# Changing a minibinder against a Nocardia phage protein

The target is phage protein Gp19/Gp15/Gp42 from Nocardia.

Target sequence: MAFATVDELEAGWRPLSQAEKDRATVLLDDAAWWLKVWFKEFGDLEALAAADEELAKGLQILSRNMVRRSMTTPVDGAGQVQQSLGPMTSTIAFRNPDGNLFVYEAERDAILTLLGVNTSGAVSMTGPGL

Starting binder sequence: DDEIFEEFLEKLEEGDADKSQIAEIAFLLEIEIEEYHEDPELAEEFEEFFDKFFAGEFSEEEAAEKLIEFIRIFLALQ

Co-folded model of the target and the binder:
């Protein structure tokens, strides 16, 4: 159902209170739903992840990033993430209607690479890759 | 795939990667290190770097230098 567990989120971040774990459970389910919607044109993302360990790991990491951002950003994060706070691009590729779950272009491009899709300006080779 | 990371290393060393590409390479390396059980200490070290990197604790240049070091270690263990 979800691509990441609360335990995986906690392990990559910090210990969470029970109230935070309860909220994270809902957000991880929401993130999985939106990821399946956003990548729908490439197929059933859940089935693809079940058949591909690298894709499953990438979706796990991405789900953790999405939820951690949602739980640590008290304002609409889209406007603030436009600032270059580090090497990560601030350009948002996908955002849910509530605005609290989103994916950066670099993260989208990484998933596309794992799906075997060439991306413009991607770090993958030009030509038929794989 | 070792060849793809050798190409990433060359791109990073030449200064040819922009911020978005550095982030994509870091994401892909995290996947490979977490999937590969060769050295759990390397996985722990990279995850610490990865968290700090996406938290914005490194300049673009510092992030590229650190990523180059991690790619070299990863490739040497293959």

All structures and binding effects described here are computed predictions, not experimental findings.

## The binder's second helix

The first design changed the binder's glutamate 7 to serine, leucine 28 to tyrosine and isoleucine 31 to leucine, and was predicted to associate less readily than the starting binder. Leu28 had rested against the target's Ala110 and Leu114, and Ile31 against its Glu54, Lys57, Gly58 and Leu114. The variant could not be placed reliably, perhaps because the reshaped side chains fitted that surface poorly. The starting binder remained the current lead.

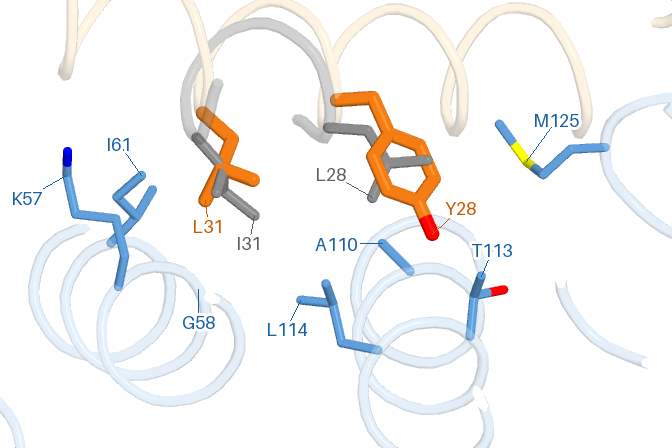
Isoleucine 31 to leucine and leucine 28 to tyrosine are shown near the target's Lys57, Ala110 and Leu114, with old side chains gray, new ones orange and target residues blue. Each close-up shows one of several predicted models, with close polar atoms joined by dashes; only those that persist from model to model count as bonds in the text.

With serine 20 to arginine, isoleucine 31 to valine and glutamate 35 to aspartate, binding was expected to be far stronger. Ser20 had only grazed the target's Ala106, whereas the long, positive Arg20 formed salt bridges with its Glu105 and Asp109, despite the nearby Arg108. Val31 kept contact with the target's Lys57 and Leu114. Position 35 traded an unfavorable approach to the target's Glu53 for a salt bridge with Lys57. Better charge pairing plausibly helped, although no change was isolated. This design became the current lead.

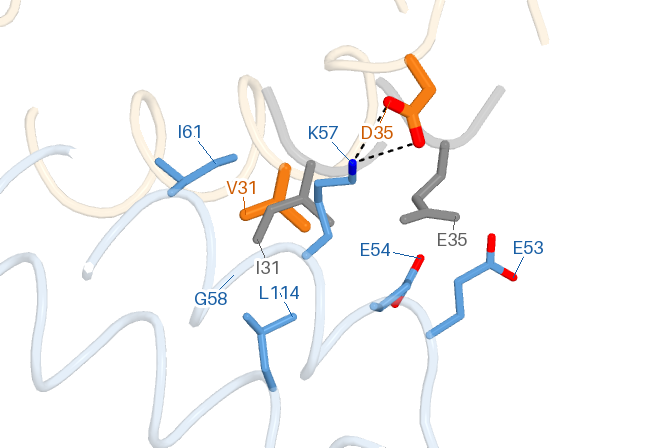
Isoleucine 31 to valine and glutamate 35 to aspartate appear beside the target's Glu53, Lys57 and Leu114.

## The edges of the interface

Changing glutamate 7 to alanine was predicted to enhance binding, and the change was carried forward. Neither side chain touched the target consistently, so contacts did not explain the gain. Alanine favors helices and may have steadied the binder's first helix.

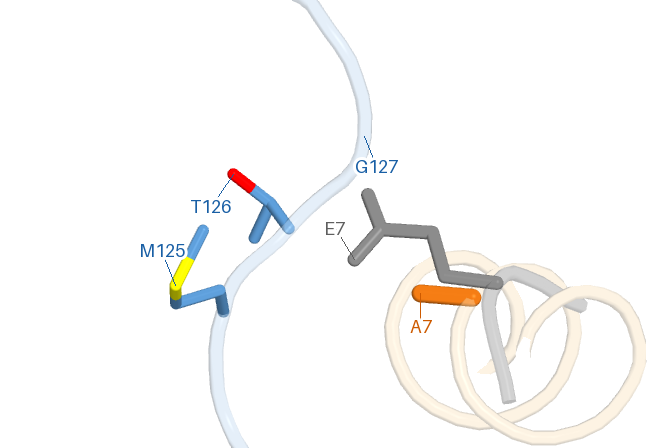
Glutamate 7 to alanine is shown with the target's Met125, Thr126 and Gly127.

Serine 59 to tryptophan gave a looser predicted binder than the current lead and was set aside. This loop position made no steady contact before or after. However, the binder's Lys19 and Ala23 lost their packing on the target's Pro87 and Met88, suggesting an indirect effect.

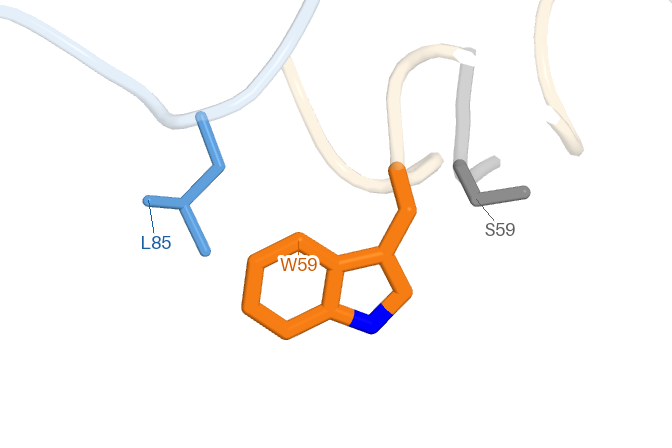
Serine 59 to tryptophan appears near the target's Leu85.

A design combining phenylalanine 8 to threonine, lysine 11 to arginine, glutamate 30 to aspartate and phenylalanine 53 to tyrosine was modelled as associating far less readily. Positions 8 and 11 stayed clear of the target, Asp30 still met its Ile61, and Tyr53 reached its Met88. The binder's Lys19 left the target's Pro87, but these small differences hardly accounted for so large a decline.

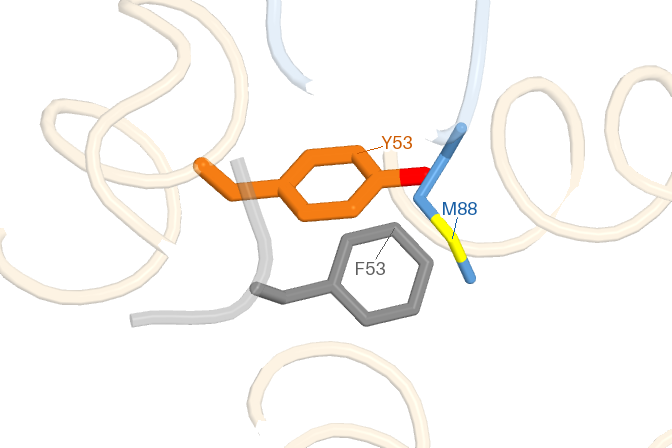
Phenylalanine 53 to tyrosine is shown beside the target's Met88.

## Around the target's Pro87 and Met88

For alanine 23 to valine, phenylalanine 53 to tyrosine and phenylalanine 54 to leucine, expected binding was far weaker than the current lead's. No dependable bound arrangement emerged. Ala23 had packed on the target's Met88, while the two phenylalanines had made little contact. A branched valine may have crowded that spot, but the other changes could also have contributed.

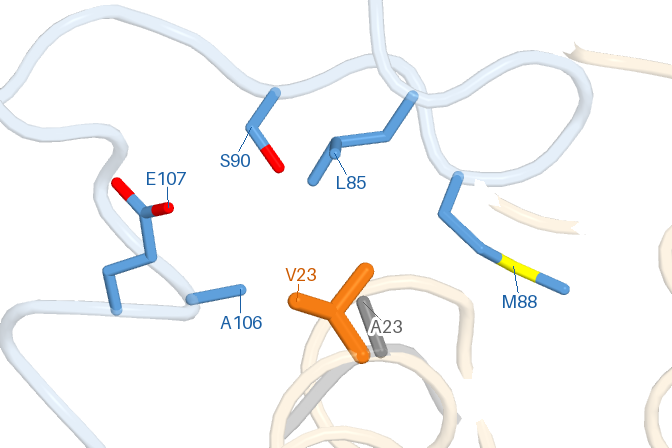
Alanine 23 to valine, overlaid on the earlier design's pose, is shown near the target's Met88, Ala106 and Glu107.

Together, alanine 23 to phenylalanine, phenylalanine 27 to methionine, aspartate 35 to phenylalanine and phenylalanine 54 to leucine were predicted to reduce binding greatly. The variant's position on the target was uncertain. Phe27 had covered a largely hydrophobic patch formed by the target's Gly58, Ile61, Leu62, Glu107 and Ala110, which a flexible methionine might fill less well. The design also enlarged position 23 and gave up the charge that paired with the target's Lys57.

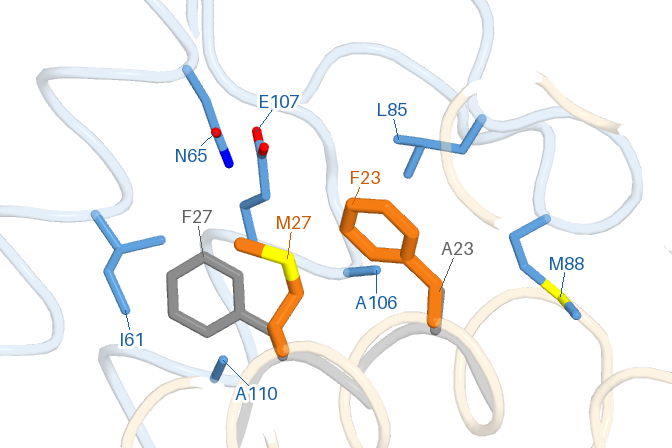
Phenylalanine 27 to methionine and alanine 23 to phenylalanine, overlaid on the earlier design's pose, appear among the target's Ile61, Met88 and Ala110.

Alanine 23 to glutamine, phenylalanine 27 to serine and glutamate 34 to leucine produced a far looser predicted binder, again with no trustworthy placement. Serine is too small and polar to stand in for the Phe27 ring, and leucine cannot form the salt bridges Glu34 had made with the target's Lys57 and Arg64. Either loss, or the larger residue 23, could have mattered.

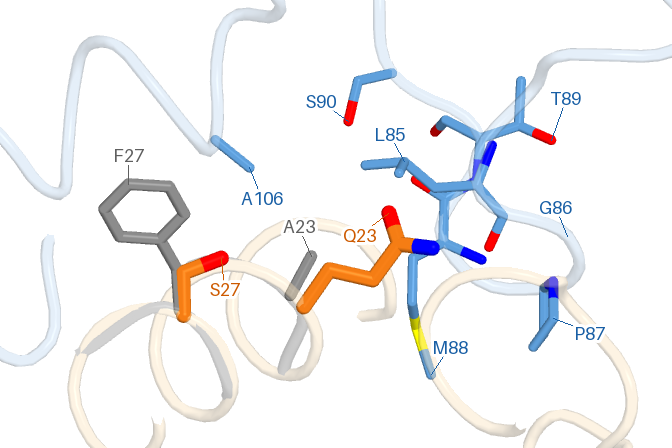
Phenylalanine 27 to serine and alanine 23 to glutamine, overlaid on the earlier design's pose, are shown with the target's Pro87, Met88 and Ala106.

The design with phenylalanine 8 to glutamine, lysine 11 to arginine and lysine 19 to valine was predicted to associate far less readily. Gln8 gained a hydrogen bond to the target's Ser124, Arg11 brushed its Ala122 and Ser124, and Val19 still packed on its Pro87. The binder's Asp35 drew near the target's like-charged Glu53, but the contacts otherwise offered little explanation.

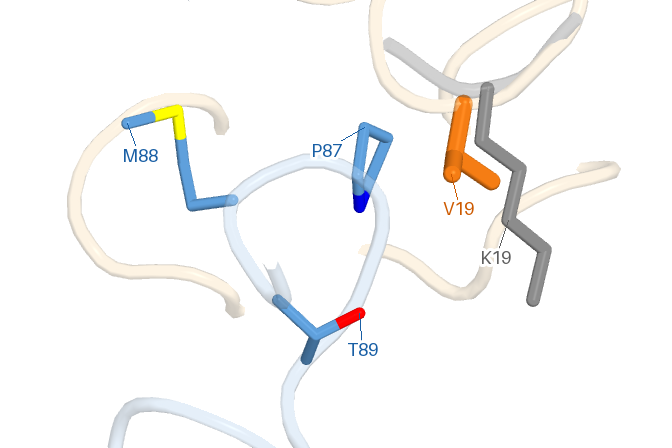
Lysine 19 to valine appears beside the target's Pro87, Met88 and Thr89.

## The central face and its flanks

With valine 31 to alanine alone, binding was expected to be far weaker. Val31 had packed against the target's Glu54, Lys57 and Leu114, whereas alanine only skimmed Lys57 and Ile61. The binder shifted, and its Glu34 lost contact with the target's Ile61. This site evidently needed more nonpolar bulk than a methyl group.

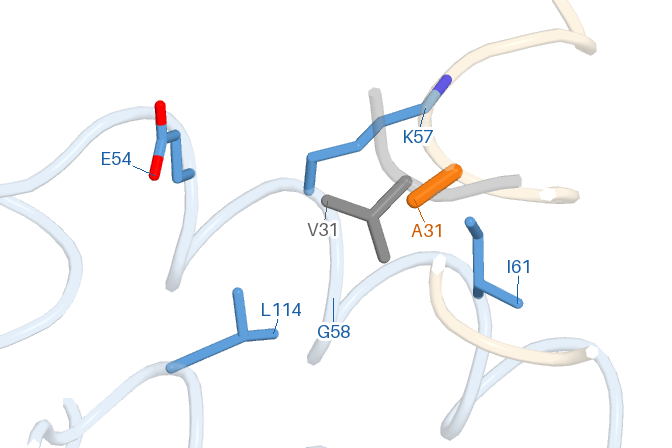
Valine 31 to alanine is shown among the target's Glu54, Lys57, Ile61 and Leu114.

Alanine 23 to threonine, phenylalanine 27 to methionine and glutamate 32 to glutamine were together predicted to cut binding sharply. Thr23 touched the target's Met88 and Ala106, Met27 reached its Ile111 but left Ile61, and Gln32 replaced repulsion from its Glu54 with a hydrogen bond. The binder moved, gaining polar contacts with the target's Arg64 and Arg68 while Lys19 and Glu34 lost packing. The new bonds apparently did not make up for the altered fit.

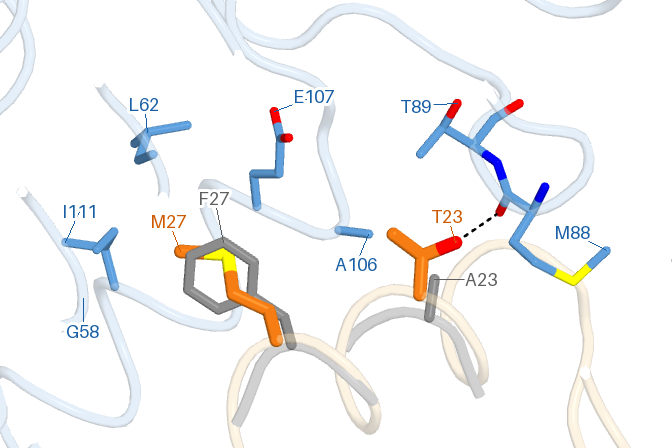
Phenylalanine 27 to methionine and alanine 23 to threonine appear near the target's Leu62, Met88, Ala106 and Ile111.

Glutamate 24 to aspartate, glutamate 32 to leucine, aspartate 35 to glutamine and phenylalanine 58 to tyrosine yielded a much looser predicted binder that could not be docked with confidence. Glu24 had hydrogen-bonded to the target's Thr113, which the shorter aspartate might not reach. Gln35 also lacked the charge for a salt bridge, so the cause remained unresolved.

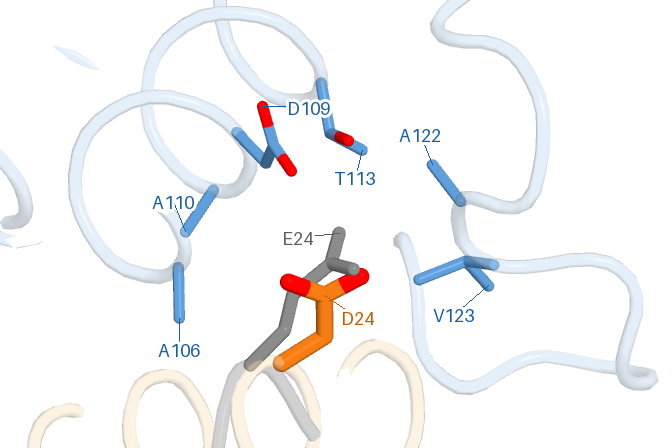
Glutamate 24 to aspartate is shown with the target's Asp109, Ala110 and Thr113.

The serine 59 to isoleucine design was modelled as associating far less readily than the current lead. Neither residue held a contact with the target. Since tryptophan had also fared poorly here, the binder's loop may prefer a small, polar residue.

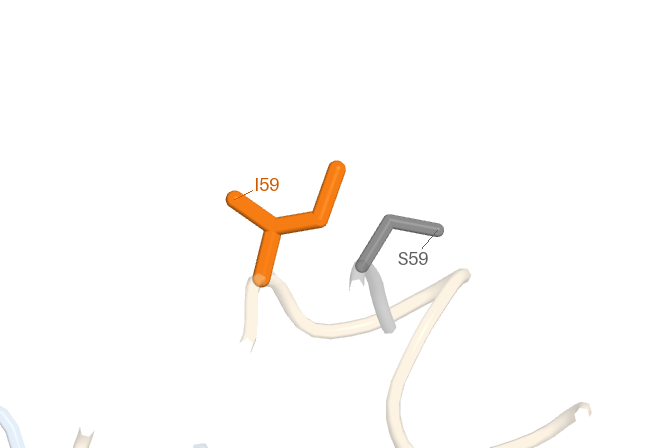
Serine 59 to isoleucine is shown with no target residue close enough to draw.

For glutamate 24 to leucine, expected binding was far weaker. Leucine kept the packing on the target's Asp109 and Ala110 and removed a like-charge pairing with Asp109, but lost the hydrogen bond to Thr113. The binder shifted, and its Lys19, Arg20 and Ala23 all lost packing. That hydrogen bond may therefore have helped hold the helix in place.

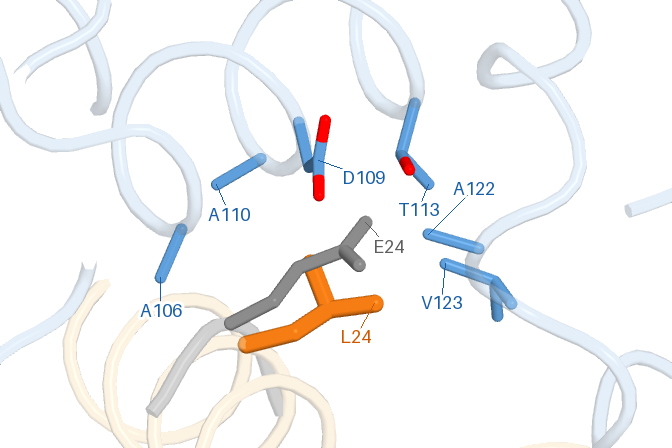
Glutamate 24 to leucine appears beside the target's Asp109, Ala110 and Thr113.

## The binder's third helix

Phenylalanine 8 to tyrosine, glutamate 30 to lysine, aspartate 35 to leucine and phenylalanine 54 to tyrosine were predicted to enhance binding greatly. Phe54 had scarcely met the target, but Tyr54 hydrogen-bonded to its Asn65 and Glu107 and packed on Met88, as suits a ring bearing a hydroxyl. Tyr8 reached the target's Val123, and Leu35 exchanged a salt bridge for packing on its Glu53, Glu54 and Lys57. Lys30 stayed on the target's Ile61, though near the positive Arg64. The binder's Asp51 also gained a salt bridge with the target's Arg68. Credit belonged to the whole set, and this design became the current lead.

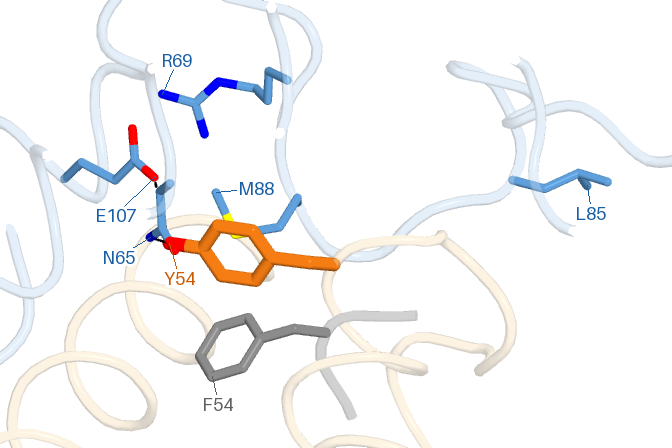
Phenylalanine 54 to tyrosine is shown among the target's Asn65, Met88 and Glu107.

Phenylalanine 50 to histidine gave a looser predicted binder and was not kept. Phe50 had only brushed the target's Asn65, and histidine made no steady contact. The binder's Lys19 gained packing on the target's Met88, but Tyr54 lost its hydrogen bond to Asn65, and Ala23 and Phe53 lost packing on Met88 and Pro87, respectively. Phe50 may have supported its neighbors from within the binder.

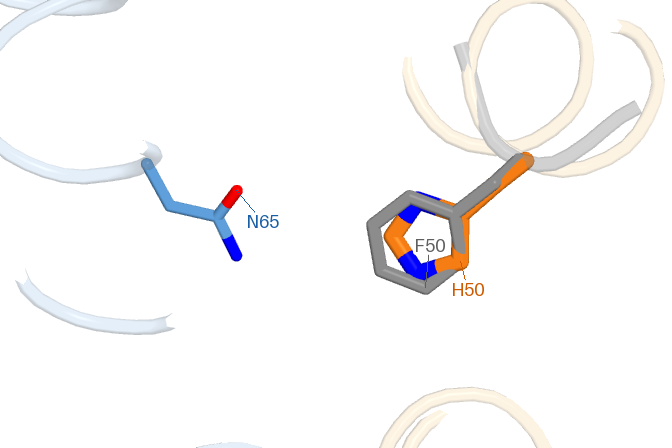
Phenylalanine 50 to histidine appears near the target's Asn65.

## What this target wants from a binder

The best design carried Ala7, Tyr8, Arg20, Lys30, Val31, Leu35 and Tyr54. It had a confidently modelled interface and was predicted to bind far better than the starting binder.

Final binder sequence: DDEIFEAYLEKLEEGDADKRQIAEIAFLLKVEIELYHEDPELAEEFEEFFDKFYAGEFSEEEAAEKLIEFIRIFLALQ

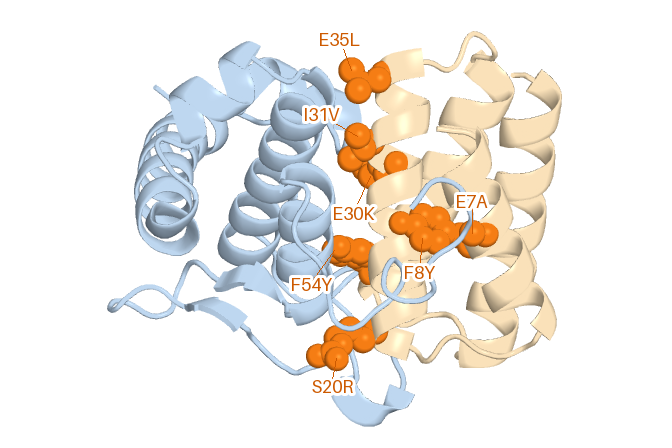
The whole final complex is shown with the target pale blue, the binder pale orange and side chains that differ from the start as orange spheres.

The predictions favored a binder whose second helix laid Phe27, Leu28 and Val31 on the nonpolar surface around the target's Ile61, Ala110 and Leu114, with a small Ala23 against Met88. Polar partners surrounded this core: Arg20 for the target's Glu105 and Asp109, Glu24 for Thr113, Glu34 for Lys57 and Arg64, and Tyr54 for Asn65 and Glu107. The binder's Tyr8 and Leu35 extended the packing, and Ala7 was preferred to glutamate.

Single changes argued against alanine at binder position 31, leucine at 24, histidine at 50 and large hydrophobic residues at 59. Enlarging Ala23 or replacing Phe27 also accompanied poorer predicted binding, although only in combination with other changes.